The binder covers a largely helical surface on its target, an Orn/DAP/Arg decarboxylase 2 N-terminal domain-containing protein from Actinomycetes. Two helices and their neighboring loops form most of this patch, which mixes hydrophobic and charged side chains. All structures and outcomes here are computed, not measured.

Target sequence: MTSAVDAAIDDPLPPSVPRNAGHSVPAAALRDRRTANWVRSHGISVTACDDRDLDLVRSNGIRSRQVIFRCPAAPATLRRADDLGVSRFVVTTGAQLTRLATCAGRNHYVYLDDDAPLMLGDPKVKVIGLHTRVDDQDWAGSAQKLVARSAVLLACGSMVRRIMLSGGPVELWLDVNCDRARQIVADVDAAVRAEAEYWHVPAPAVSMAALSTGN

Starting nanobody (VHH): EVQLVESGGGLVQPGGSLRLSCAASGFTISRSIMGWFRQAPGQEREFVAWIITRFDDTYYSDSAKGRFTISRDNAKNTVYLQMNSLKPEDTGVYFCAKVNPEARSRDELISWGQGTQVTVSS

Predicted starting complex, target first:
Amino acid sequence: MTSAVDAAIDDPLPPSVPRNAGHSVPAAALRDRRTANWVRSHGISVTACDDRDLDLVRSNGIRSRQVIFRCPAAPATLRRADDLGVSRFVVTTGAQLTRLATCAGRNHYVYLDDDAPLMLGDPKVKVIGLHTRVDDQDWAGSAQKLVARSAVLLACGSMVRRIMLSGGPVELWLDVNCDRARQIVADVDAAVRAEAEYWHVPAPAVSMAALSTGN
Amino acid sequence: EVQLVESGGGLVQPGGSLRLSCAASGFTISRSIMGWFRQAPGQEREFVAWIITRFDDTYYSDSAKGRFTISRDNAKNTVYLQMNSLKPEDTGVYFCAKVNPEARSRDELISWGQGTQVTVSS
Repeated sequence: MTSAVDAAIDDPLPPSVPRNAGHSVPAAALRDRRTANWVRSHGISVTACDDRDLDLVRSNGIRSRQVIFRCPAAPATLRRADDLGVSRFVVTTGAQLTRLATCAGRNHYVYLDDDAPLMLGDPKVKVIGLHTRVDDQDWAGSAQKLVARSAVLLACGSMVRRIMLSGGPVELWLDVNCDRARQIVADVDAAVRAEAEYWHVPAPAVSMAALSTGN
Repeated sequence: EVQLVESGGGLVQPGGSLRLSCAASGFTISRSIMGWFRQAPGQEREFVAWIITRFDDTYYSDSAKGRFTISRDNAKNTVYLQMNSLKPEDTGVYFCAKVNPEARSRDELISWGQGTQVTVSS
């Protein structure tokens, strides 16, 4: 199911891409030339969190519309991402939301992380999704929690069209023949569909965000 | 029939504490989304806290975070809001809320209690 939010945000994925097929890779993965070429040529989303990541994005010719910036505490780095044309952000605090609202006249599209405030009132900051990190390998349970959270947001007047689950190394998600990845996606899709039906909310589009393993 | 009955409001000095209760009937809270909103005179009703009881997953407004705690007791079918370090800005009517999973319209998404008055003044 392709949502109107995906089309409206100029997501690099075509509107016809299956809901469960979205992936993103950490900027650090761009150090591998084969991965960088694949990411650039297929318009795969890249998560960036600091100045080094933004340097990797630029040096590899990754377009700003492919970038999802995980907001750091540092205001200068957030401003740099905005200046580069990055429009999609993961936010964890009200201070970050306020800071984005005061940036230039560009619309800012946000995923709310677990600790982010659930309510927004600023027209320049548009909530498009929810994000969580999967810590205990409970992919389906984490997805269910985000769908239930989307029902809270709907009750507060905000429609959530996407969820993003962070976890697993790049290799897990990039190997098309990986049975474990396939099973995770199937379990998540089933859980999302069932939970969305329970809460009478639209089933959000799901993306998997690989994490950079430490070596 | 879903009913939500708030209690525990009152007059308290700044810096004080109150514990609000919301006794639920007509459903079990163990698989519910429950919350608290508040409304000062002449203002819109504003979000304070939510709990997704199945996951024990809590959310707070910026003004509540660090001072208020939402919790539940499934055996008593009751949700609580512990309010500490109260400020005059916290004055208002506090409403218990429940998300209705069978709602077919936005107007019916939330069931509300009648509210309990909290007044913080010296």

Numbering runs sequentially along each chain, without an antibody scheme. Changed residues are always the binder's, and their contact partners are the target's.

## Candidate 1: R31Q+I52R

R31 in CDR1 hydrogen-bonds through its backbone to target Y198, while I52 in CDR2 rests against target A148, R149 and V152. The predicted verdict is strongly detrimental compared with the starting design.

No reliable pose emerges. Arginine may fit poorly beside target R149, though neither change is tested alone.

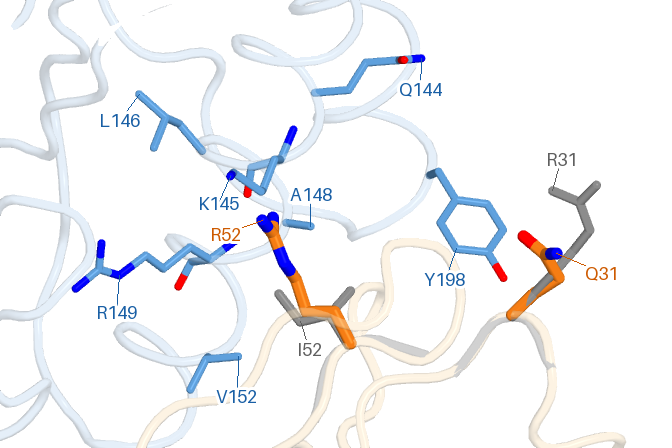
I52R and R31Q near target A148, R149, V152 and Y198, with old side chains gray, new ones orange and target residues blue. Dashes in these pictures mark polar contacts in a single prediction; the discussion ignores those that don't recur across predictions.

## Candidate 2: I52M+F55I

This pair alters I52 again, along with CDR2 neighbor F55, which lies against target Q144, K145 and A148. It badly hurts modelled binding.

M52 loses target V152 and I55 loses target A148, while contacts shift elsewhere. The original shapes probably follow this helix better.

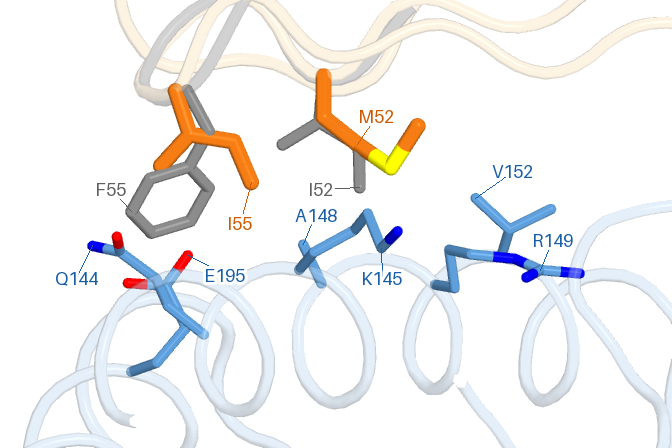
F55I and I52M beside target Q144, K145, A148, R149 and V152.

## Candidate 3: R31T+Y59R+E102S

R31 has its backbone bond to target Y198, Y59 in CDR2 contacts target L118 and R149, and E102 in CDR3 grazes target H200. Predicted binding improves over the start, making this the best design so far.

T31 keeps the backbone bond, and S102 still brushes H200. R59 forms a salt bridge with target D114 and hydrogen-bonds to its backbone, which plausibly outweighs sitting near the target's positive R149. All three changes carry forward.

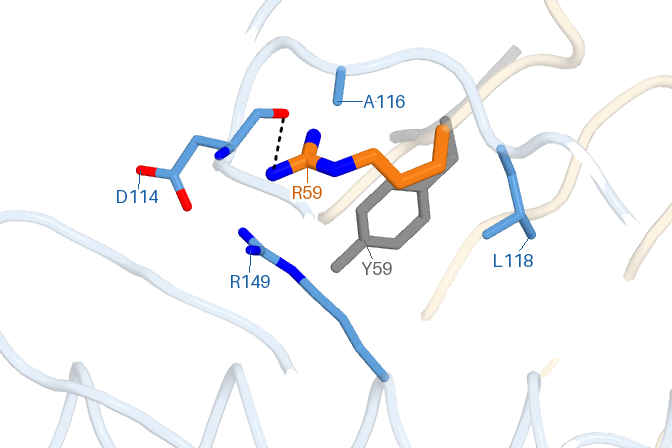
Y59R among target D114, A116, L118 and R149.

## Candidate 4: S32I+D57I+I110R

S32 in CDR1 skims target W199, D57 in CDR2 forms a salt bridge with target R149, and I110 in CDR3 contacts target A155. In our computational screen, this candidate is predicted to weaken binding greatly.

Its placement is uncertain. Losing the salt bridge or bringing charge to a hydrophobic contact could each be responsible.

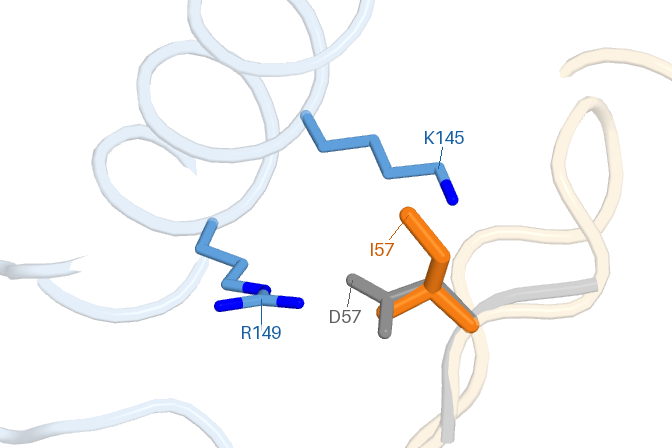
D57I beside target K145 and R149.

## Candidate 5: I52Y+V99L+P101L

I52 contacts target A148 and R149. In CDR3, V99 lightly touches target A151 and A155, and P101 rests on target W199. The flag here is a large predicted affinity loss.

The model finds no dependable pose. Three larger side chains may crowd the interface, and removing proline may loosen CDR3.

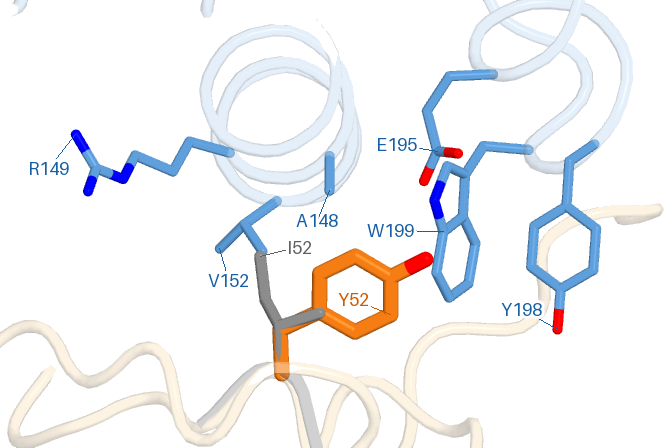
I52Y near target A148, R149, V152 and W199.

## Candidate 6: T31F+R59Y

T31 bonds through its backbone to target Y198, and R59 pairs with target D114. The computed verdict is detrimental.

F31 only grazes Y198. Y59 contacts target L118 and bonds to the backbone of target A116, but these contacts apparently cannot replace those lost.

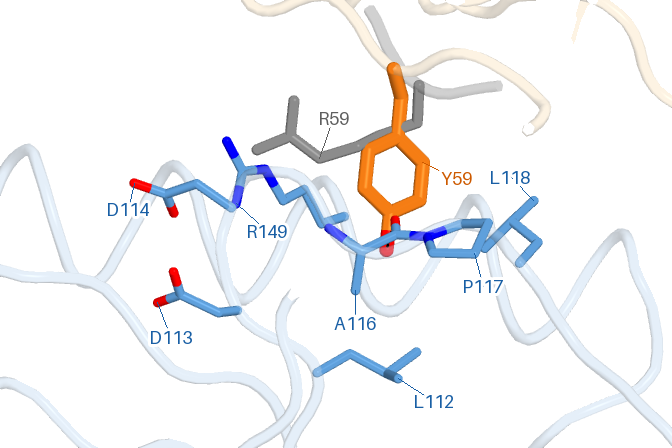
R59Y among target D114, A116, L118 and R149.

## Candidate 7: R54W+R59Y+P101A

In CDR2, R54 and R59 form salt bridges with target E195 and D114 respectively, while P101 sits against target W199. Replacing them severely hurts predicted binding.

There is no trustworthy pose to inspect. Leaving both target acids without their partners is a likely contributor.

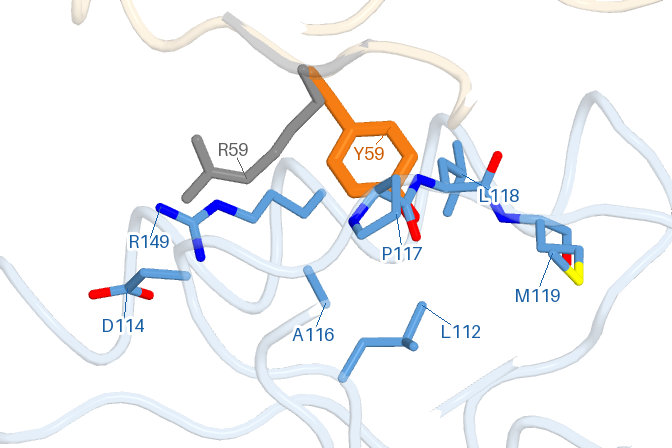
R59Y near target D114, P117, L118 and R149.

## Candidate 8: I52M+F55D

I52 touches target A148 and R149, and F55 covers target Q144 and K145. Modelled binding deteriorates sharply versus the best design so far.

No convincing complex results. Aspartate could in principle pair with K145, but this spot may depend more on a broad packing surface. The part M52 plays is unresolved.

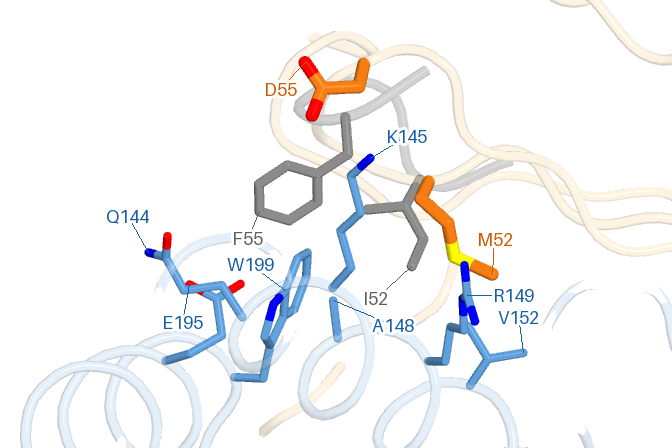
I52M and F55D beside target Q144, K145, A148 and R149.

## Candidate 9: R54V

R54 reaches from CDR2 to form a salt bridge with target E195. This single change is predicted to weaken binding greatly.

V54 makes no lasting target contact, suggesting that the position needs arginine's reach, its charge or both.

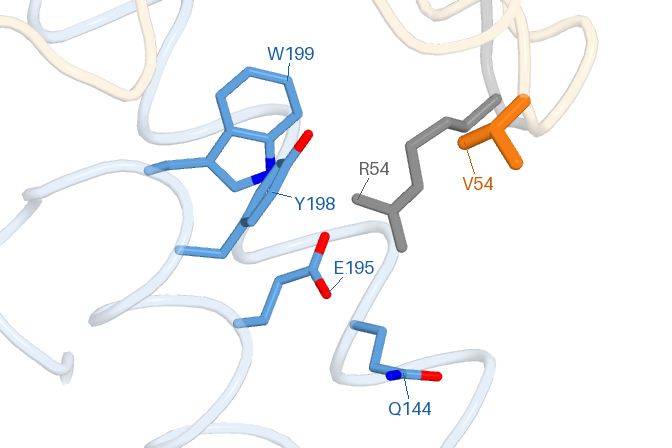
R54V near target Q144, E195, Y198 and W199.

## Candidate 10: R59Y

R59 engages both the side chain and backbone of target D114. Restoring tyrosine is flagged for a predicted affinity loss.

Y59 lies against target R149 instead. This isolated reversal supports the D114 pairing as a source of candidate 3's gain.

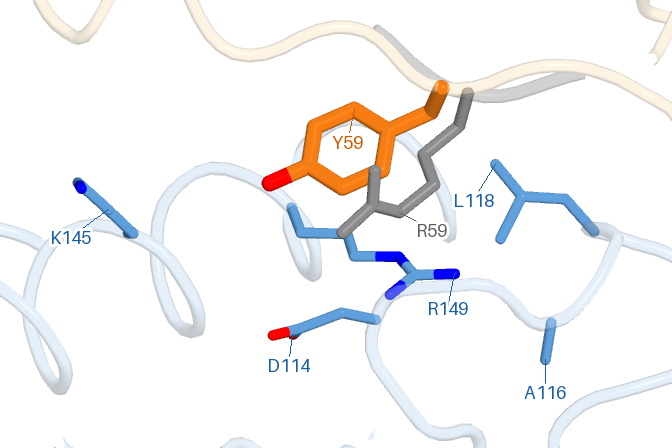
R59Y beside target D114, L118, K145 and R149.

## Candidate 11: T53I+S102E

T53 in CDR2 has no consistent target contact, and S102 just brushes target H200. The predicted verdict is inconsequential, and neither change is kept.

I53 also stays out of steady contact, and E102 still grazes H200. Both positions probably contribute little in this design.

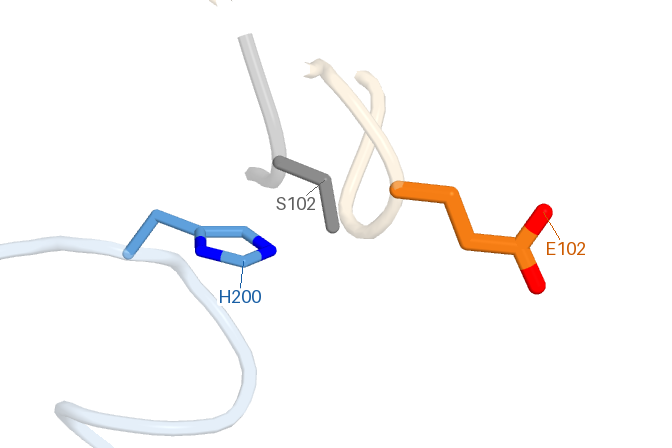
S102E beside target H200.

## Candidate 12: F55G

The F55 ring lies against target Q144 and K145. Swapping it for glycine hurts computed binding badly.

No reliable pose remains. Glycine removes the packing surface and frees the backbone, either of which could unsettle CDR2.

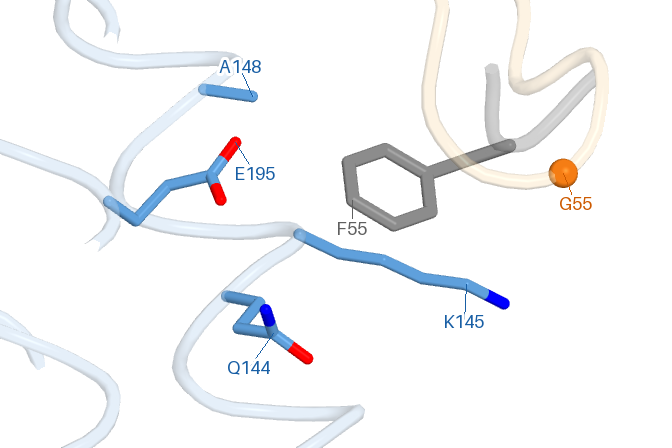
F55G near target Q144, K145, A148 and E195.

## Candidate 13: R59Y+V99K

R59 pairs with target D114, while V99 skims target A151 and A155. Predicted binding falls far below that of the best design so far.

Y59 contacts target L118 and hydrogen-bonds to target R149, and K99 reaches target A155 and W199. The loss exceeds that from R59Y alone, probably because lysine brings charge into hydrophobic surroundings.

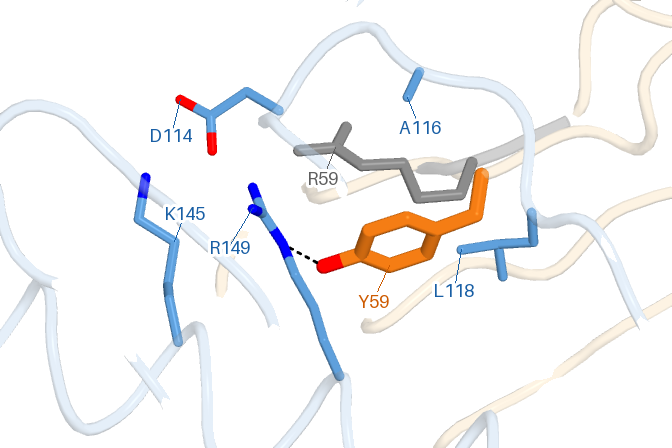
R59Y among target D114, A116, L118 and R149.

## Candidate 14: V99I+L109M

In CDR3, V99 makes only glancing contact with target A151 and A155, and L109 rests on A155. Our screen predicts stronger binding, and both changes join the best design so far.

I99 now meets target W199, while M109 spans target L154 and A155. Slightly extended nonpolar side chains seem to fit this patch better, though the credit cannot be divided.

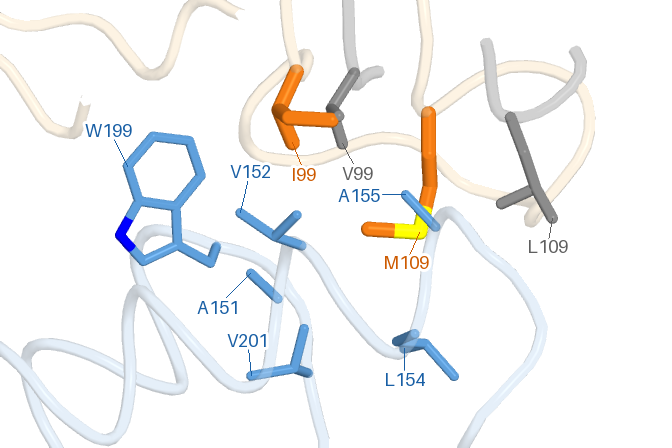
L109M and V99I beside target A151, L154, A155 and W199.

## Candidate 15: I33V

I33 in CDR1 contacts target A148, V152 and W199. The flag is a predicted affinity gain, and the change is kept.

V33 gives up A148 but retains V152 and W199. Binder F47, D57 and P101 gain packing against target L120, R149 and V152 respectively. Trimming a methyl group may let the surrounding surfaces settle closer.

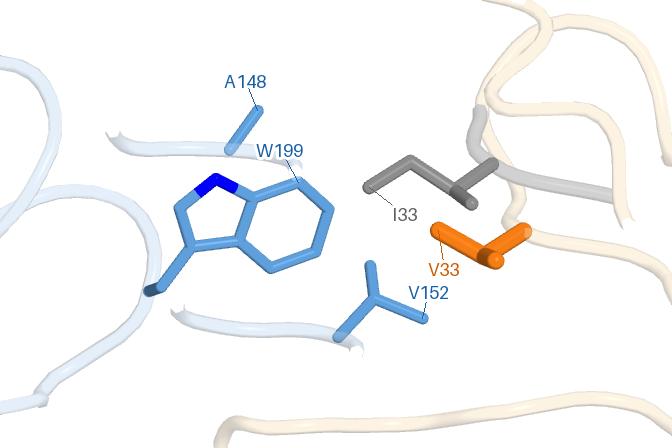
I33V beside target A148, V152 and W199.

## The resulting design

Candidate 15 is the best overall. It carries R31T+I33V+Y59R+V99I+E102S+L109M and is predicted to bind far better than the start, with a confidently modelled interface.

Final sequence: EVQLVESGGGLVQPGGSLRLSCAASGFTISTSVMGWFRQAPGQEREFVAWIITRFDDTRYSDSAKGRFTISRDNAKNTVYLQMNSLKPEDTGVYFCAKINPSARSRDEMISWGQGTQVTVSS

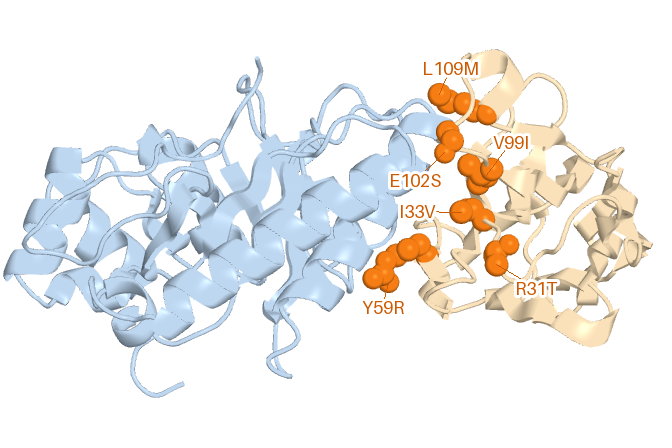
The final complex, with the target pale blue, the binder pale orange and side chains that differ from the start as orange spheres.

The predictions favor a closely fitted nonpolar center over target V152, A155 and W199. The binder supplies it with a compact V33, alongside W50, I52, P101 and the jointly introduced I99 and M109. Around that center, they favor arginines at binder positions 54 and 59, facing target E195 and D114, and phenylalanine at 55 against target Q144 and K145. Binder D57 pairs with target R149, although its contribution is not isolated.

They argue against removing either arginine or the F55 ring, and against lysine at binder position 99. Replacing binder I52 or P101 also looks risky, though that evidence comes only from combined changes.